Engineer: The target is a bacterial DUF4258 domain-containing protein: MRELVRTGRYVMTIHALDAMEDDELTVFDVERCFLTGRIVERQRDRARREWKYLVEGWLTDGSRAAVIAKVTRTGRLVVLTVYLGETGG

The starting antibody Fv, numbered sequentially along each chain, is: VH: QVQLVESGGGLVQPGGSLRLSCAASGFTFDYYDMSWVRQAPGKGLEWVSAIDAYFDKTYYADSVKGRFTISRDNSKNTLYLQMNSLRAEDTAVYYCARVQRRRMTEIEIDVWGQGTLVTVSS VL: QSALTQPASVSGSPGQSITISCTGTSSDIGGYGYVSWYQQHPGKAPKLMIYGNSSRPSGVSNRFSGSKSGNTASLTISGLQAGDEADYYCSSYISGTNKLVFGTGTKVEIK

Backbone model:
């Protein structure tokens, strides 16, 4: 997952771009969240042969965030949405 | 036009079962957490259950846990509530609710259905 | 988890301002949870009026304002109008969960 981010081999959905705009986030914030973060949840979507991930990490300003992403059966990383995070425990 | 339409309400005896449905239209159903909220006649709103958009994780109020099951079918744009072991205190209007989650700790309901009445009476 | 505490009713005259309180605990309002407010006219579904403690959805009058301090959130309605007569509910996320709690509800009456 981090290698796909580091090499720019990922895409944003329209929904993810809208969530970023609503929270005034940049692509660098999402990338940093991946690179500093850890997988909190992982689930197989057997119908689509994909893995879904919840990654919690830090934004460029040091605040917390979560990114929901999938890796398709062809190995593409697709960012589905992003949330700003408070310390949730 | 964003719309939620509940169905499946009715009269049922204590200990009985009922399945509610909620048809969603006018938005991409897959992207939204969904919830059920109920309101007993003349009483306030009570959160019942939620299901998240991406992992299908489910959450329940203590009053219904173990008796109610929330589920969704994204291919049909439909939310469900299976209600088992019904009690008189479950009598309420049940609202289908679209959940907007703006932050990890910010959850609000930005779209409501008109509700379906469930009456549990002998 | 107990419902958030609201006054049973609040009344005011046309054109006045009123404030509805919503009191919880450190587990909800006083914690990490953001507060939302809902308006419900008789026989109708609720409508979102305030989210994120103080933000208004598109189409909601700026006569409605929200705030939060400690374990208490407030909804203020200025310039009271007949159409504001309804029930109002607060809601908050419960810290450490993915659950919501609603307030007990407040009936706003115009005298």

Analyst: Every structure and binding change here is a computed prediction, not a laboratory measurement.

Engineer: The first trial puts lysine in place of VH Thr105 and leucine in place of VL Tyr34. What happens?

Analyst: Thr105 grazes the target's Glu86, while Tyr34 packs against it and forms a hydrogen bond. The variant is a poorer predicted binder than the starting design, which stays the incumbent. No reliable pose emerges, and either swap could be responsible.

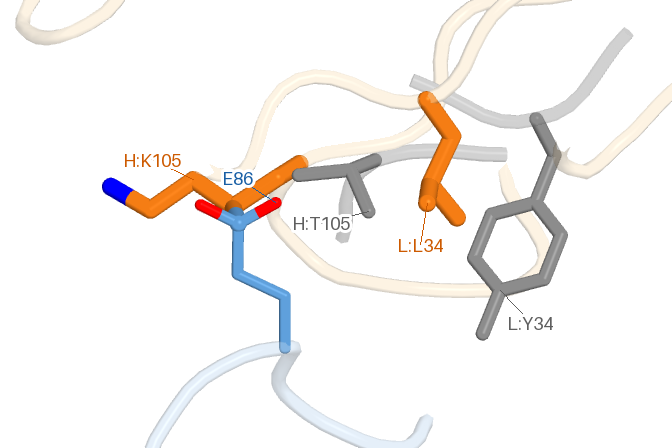
Lysine in place of VH Thr105 and leucine in place of VL Tyr34 near the target's Glu86, with old side chains gray, new ones orange and target residues blue. Throughout, dashed lines are the polar contacts of just the one model drawn; a bond that most other predictions lack is treated as absent in the text.

Engineer: What about aspartate in place of VH Tyr31, with leucine in place of VH Phe55?

Analyst: Tyr31 rests on the target's His15. Phe55, in CDR-H2, lies against target residues Glu41, Gln43, Lys52, Tyr53, Leu54 and Ile68, with a backbone hydrogen bond to Gln43. The pair is computed to be unfavorable, and placement becomes uncertain. Losing aromatic surface may be the cause, though the two sites cannot be separated here.

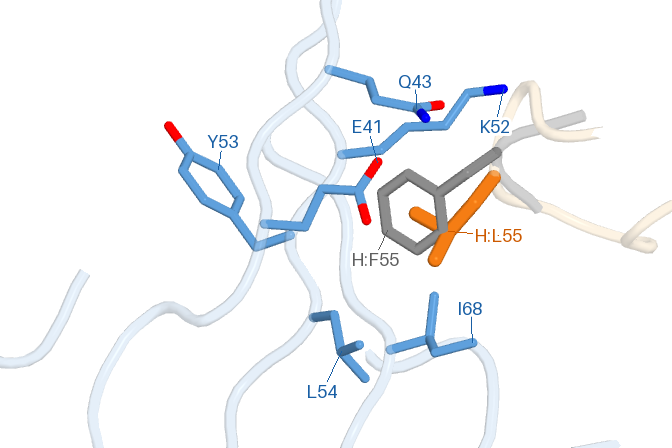
Leucine in place of VH Phe55, with target Glu41, Gln43, Lys52, Tyr53, Leu54 and Ile68.

Engineer: And phenylalanine in place of VH Arg103?

Analyst: This CDR-H3 arginine leans on the target's Leu84. Phenylalanine makes a poorer predicted binder, with no dependable pose. A greasy ring might seem suited to leucine, but the target's Asp22 and Asp23 are nearby and may prefer a positive charge.

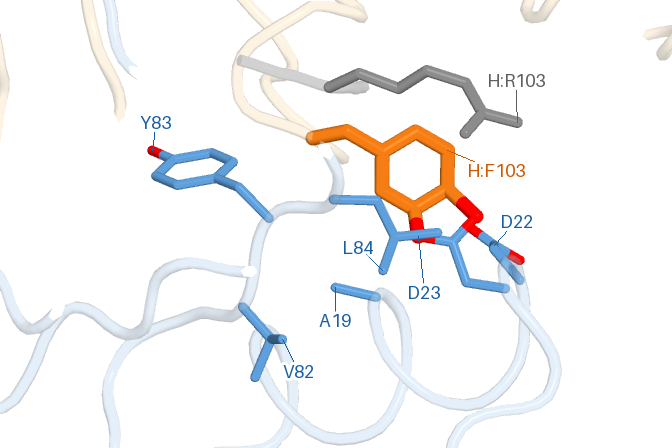
Phenylalanine in place of VH Arg103, with target Asp22, Asp23, Tyr83 and Leu84.

Engineer: Suppose asparagine goes in place of VH Tyr54 and arginine in place of VH Phe55?

Analyst: Tyr54 covers the target's Ile68, Leu80 and Thr81 and makes a backbone hydrogen bond to Lys52, while Phe55 occupies the neighboring patch. Together the swaps are computed to be unfavorable. The complex is left unresolved, plausibly because polar side chains cover these partly hydrophobic strands badly.

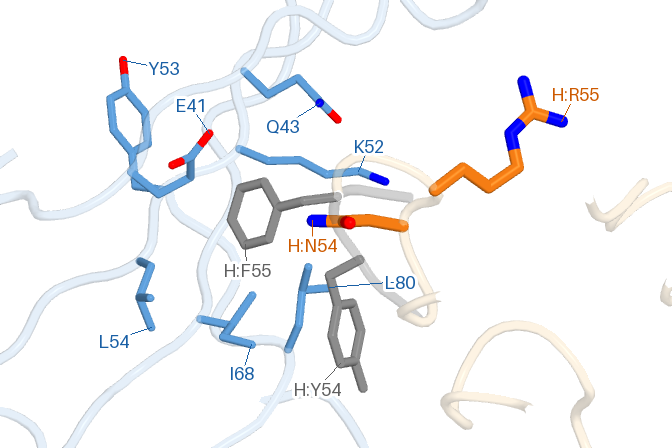
Asparagine in place of VH Tyr54 and arginine in place of VH Phe55, laid onto the earlier pose, with target Glu41, Lys52, Leu54, Ile68 and Leu80.

Engineer: How does aspartate in place of VH Thr105 fare?

Analyst: The threonine only brushes the target's Glu86. This variant is a far better predicted binder and becomes the incumbent. Aspartate also hardly meets Glu86, but contacts shift elsewhere. VH Tyr54 gains a hydrogen bond to target His15, VH Met104 gains packing on target Leu54 and Glu86, and VL Tyr34 loses its hydrogen bond to Glu86. An acid beside an acid offers no obvious attraction, so the benefit may be indirect, perhaps through the shape of CDR-H3.

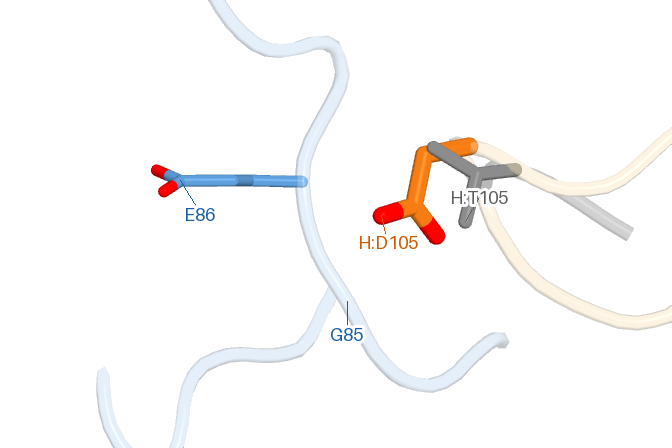
Aspartate in place of VH Thr105, with target Gly85 and Glu86.

Engineer: From that incumbent, what about arginine in place of VH Tyr54 and glutamate in place of VH Asp105?

Analyst: Tyr54 now combines its strand contacts with the bond to target His15, and Asp105 sits at the fringe by target Glu86. The combination is computed to be strongly unfavorable, and no trustworthy pose remains. Arginine may fit the ring's site badly, or the longer acid may disturb the loop.

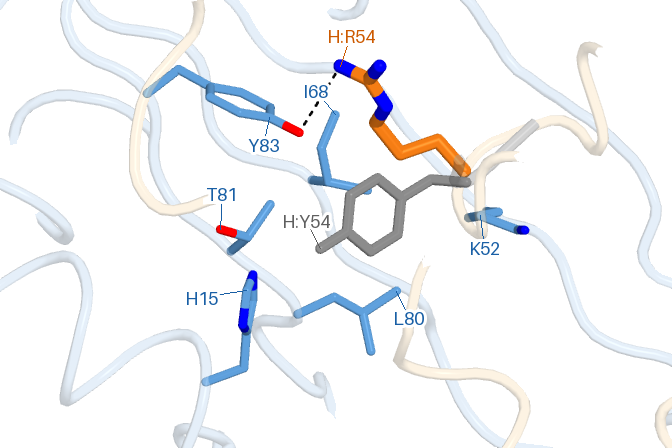
Arginine in place of VH Tyr54, with target His15, Lys52, Ile68, Leu80 and Thr81.

Engineer: And glutamate in place of VH Tyr54, with asparagine in place of VH Asp105?

Analyst: The same contacts are at stake. The result is a much poorer predicted binder that cannot be placed with confidence. Neither charge at VH 54 has helped, but both come with a change at VH 105, so the blame is unassigned.

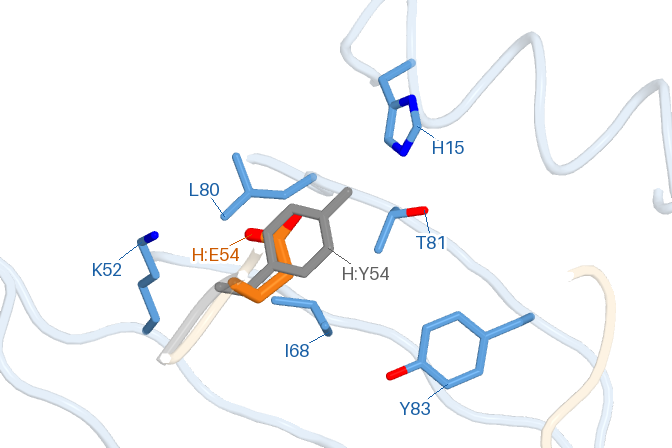
Glutamate in place of VH Tyr54, with target His15, Lys52, Ile68, Leu80 and Thr81.

Engineer: What follows from asparagine in place of VL Tyr32 and alanine in place of VL Tyr93?

Analyst: In the incumbent, Tyr32 packs on the target's Gly88, and Tyr93 hydrogen-bonds to the backbone of target Thr87. These swaps are computed to be very unfavorable. Neither new residue holds a steady contact, and VL Gly96 loses its backbone bond to Thr87. VH Tyr54's bond to His15 and VH Met104's packing on Leu54 also go, suggesting that loosening the target's tail disturbs the wider interface.

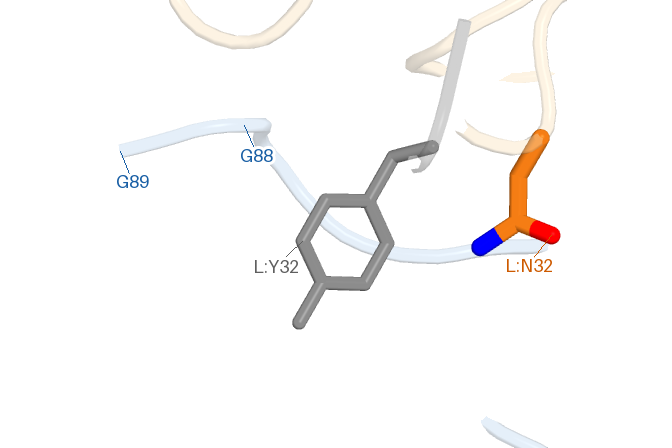
Asparagine in place of VL Tyr32, with target Gly88 and Gly89.

Engineer: What does leucine in place of VH Phe55 do alone?

Analyst: The ring spans the target patch from Glu41 and Gln43 to Leu54 and Ile68. With leucine, the design is a far poorer predicted binder and has no convincing pose. Hydrophobicity alone seems insufficient, so the broad, flat shape probably matters.

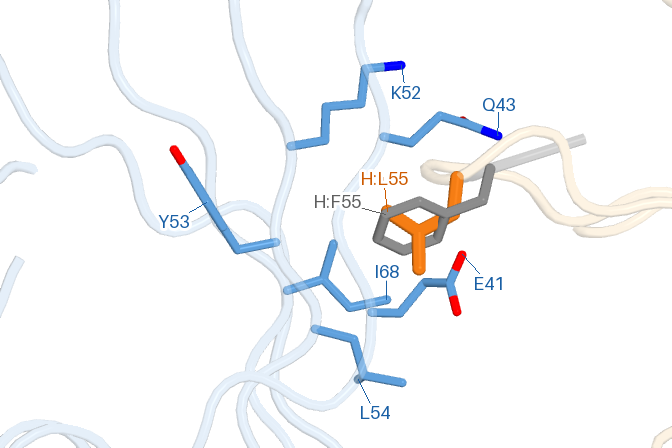
Leucine in place of VH Phe55, with target Glu41, Gln43, Lys52, Tyr53, Leu54 and Ile68.

Engineer: And serine in place of VH Tyr54?

Analyst: Tyrosine links the target's helical His15 with the strand residues Ile68, Leu80 and Thr81. Serine is computed to be heavily unfavorable, leaving the binding mode undefined. It keeps a hydroxyl, but presumably lacks the reach and the packing surface.

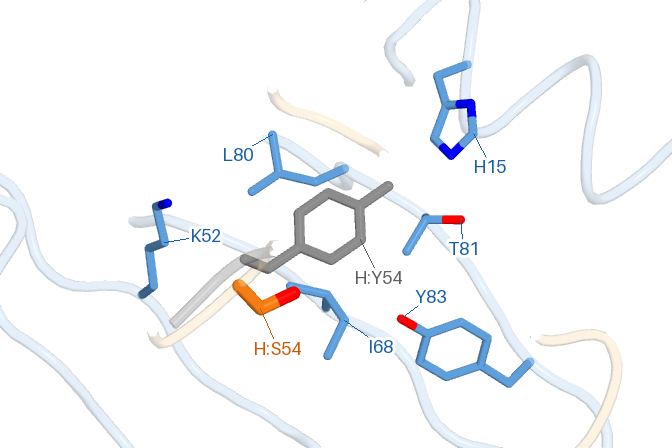
Serine in place of VH Tyr54, with target His15, Lys52, Ile68, Leu80 and Thr81.

Engineer: How about tyrosine in place of VH Phe55 and histidine in place of VL Tyr32?

Analyst: Phe55 sits on the target's strands and Tyr32 on its Gly88. Although both sites stay aromatic, this is a much poorer predicted binder, without a settled pose. The added hydroxyl might crowd the patch, but the histidine could equally be at fault.

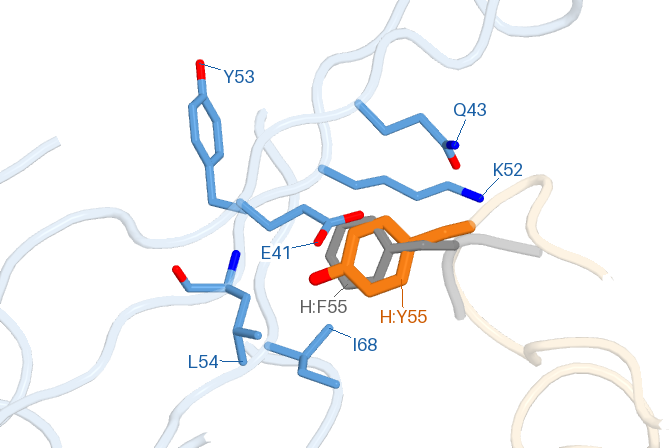
Tyrosine in place of VH Phe55, with target Glu41, Gln43, Lys52, Tyr53, Leu54 and Ile68.

Engineer: Take aspartate in place of VH Tyr31, with phenylalanine in place of VL Tyr32. What then?

Analyst: Those tyrosines touch target His15 and Gly88, respectively. The pairing is computed to be strongly unfavorable. Asp31 still packs on His15, but Phe32 has no lasting contact. Also lost are VH Tyr54's bond to His15, VH Met104's packing on Leu54 and VL Tyr93's bond to Thr87. Either swap might start this broader loosening.

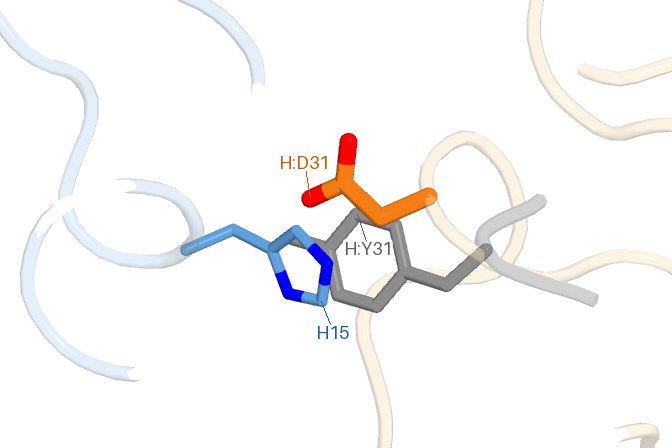
Aspartate in place of VH Tyr31, with target His15.

Engineer: What about aspartate in place of VH Tyr54?

Analyst: That tyrosine bonds to target His15 and Lys52 and covers Ile68 and Leu80. A far poorer predicted binder results, with no credible pose. Any attraction to Lys52 apparently cannot repay the lost ring, which agrees with the serine trial.

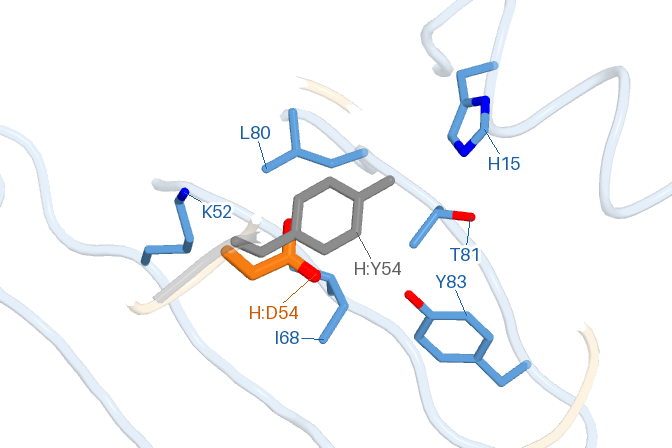
Aspartate in place of VH Tyr54, with target His15, Lys52, Ile68, Leu80 and Thr81.

Engineer: And arginine in place of VH Lys57, with asparagine in place of VL Tyr93?

Analyst: Lys57 packs against the target's Glu41 and forms a salt bridge with it, while Tyr93 bonds to the target's Thr87 backbone. The change is computed to be very unfavorable. Arginine retains the packing without the bridge, Asn93 makes no stable contact, and VL Gly96 lets go of Thr87. VH Met104 trades target Leu54 and Glu86 for Glu56, Ala65 and Leu84. Keeping a charge does not guarantee keeping its geometry, though neither swap is isolated.

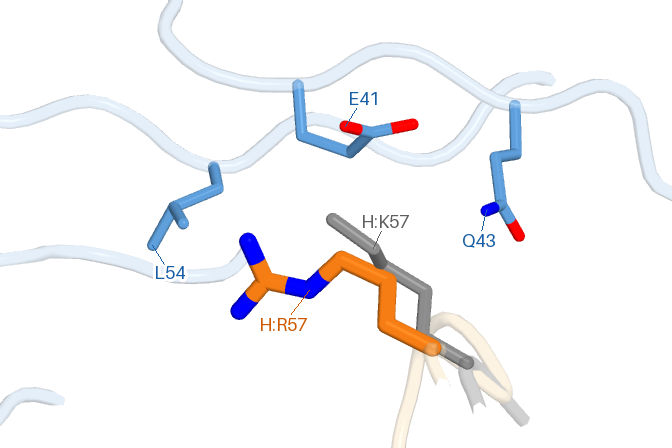
Arginine in place of VH Lys57, with target Glu41, Gln43 and Leu54.

Engineer: What does methionine in place of VH Asp105 give?

Analyst: The aspartate scarcely reaches the target's Glu86. Methionine gives a much poorer predicted binder, and the pose becomes unreliable. Direct contacts do not explain this, but a short acid that supports the loop would fit everything tried here.

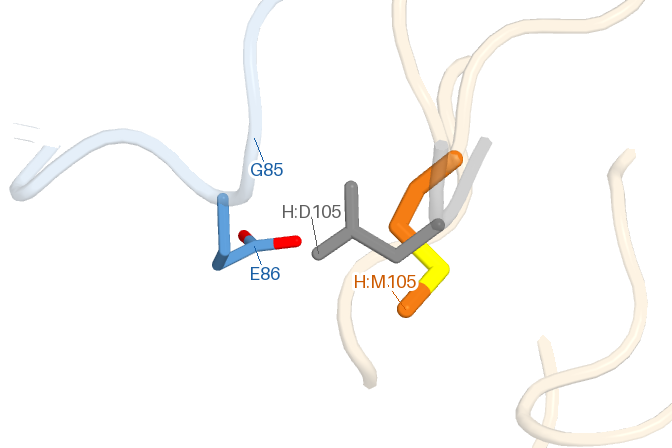
Methionine in place of VH Asp105, with target Gly85 and Glu86.

Engineer: What about glutamine in place of VH Glu106 and serine in place of VL Gly96?

Analyst: Glu106 has no regular target contact, and Gly96 bonds backbone to backbone with target Thr87. The variant is a better predicted binder and becomes the incumbent. Gln106 still makes no steady contact, Ser96 just skims target Gly88 and Gly89, and VL Tyr93 loses its bond to Thr87. The contacts do not account for the gain, and neither swap can take the credit alone.

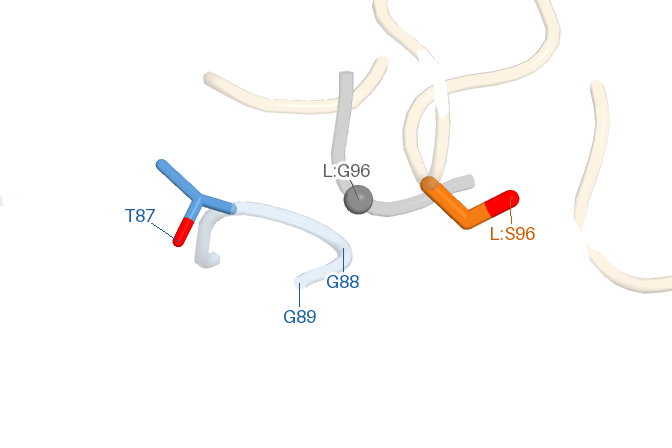
Serine in place of VL Gly96, with target Thr87, Gly88 and Gly89.

Engineer: Which design is best overall?

Analyst: The one carrying VH Asp105, VH Gln106 and VL Ser96. It is a far better predicted binder than the start, with a confidently modelled interface: VH: QVQLVESGGGLVQPGGSLRLSCAASGFTFDYYDMSWVRQAPGKGLEWVSAIDAYFDKTYYADSVKGRFTISRDNSKNTLYLQMNSLRAEDTAVYYCARVQRRRMDQIEIDVWGQGTLVTVSS VL: QSALTQPASVSGSPGQSITISCTGTSSDIGGYGYVSWYQQHPGKAPKLMIYGNSSRPSGVSNRFSGSKSGNTASLTISGLQAGDEADYYCSSYISSTNKLVFGTGTKVEIK

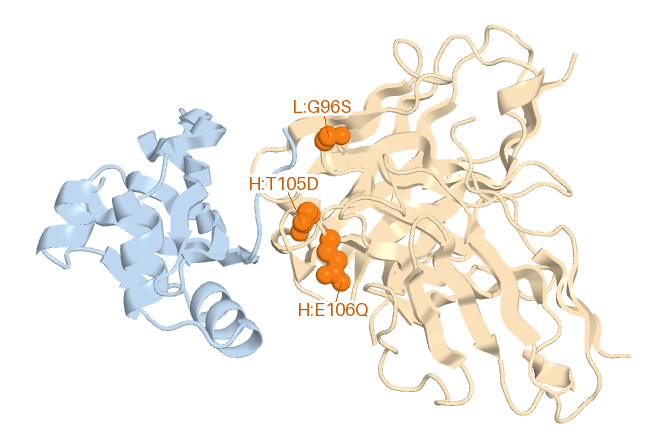
The whole final complex, with the target pale blue, the binder pale orange and side chains that differ from the start as orange spheres.

Engineer: So what does this target want from a binder?

Analyst: The predictions favor an interface carried by VH. Its core is Tyr54, bonding to target His15 and covering Ile68, Leu80 and Thr81, alongside Phe55 on the patch around target Leu54. VH Tyr31 rests on His15, and VH Lys57 forms a salt bridge with target Glu41. In CDR-H3, Arg101 and Arg103 pack on target Tyr83 and Leu84, while Met104 supplies hydrophobic packing and a backbone bond to Leu84. Arg101 and Met104 are never varied, so their preferences are untested.

The predictions also favor aspartate at VH 105, despite its minimal contact, and VH Gln106 with VL Ser96 as a pair. They argue against small polar or acidic residues at VH 54, leucine at VH 55, phenylalanine at VH 103 and methionine at VH 105. The VL tyrosines at 32, 34 and 93 are safest kept, although they are only ever changed in pairs of swaps and make no steady contact in the final model.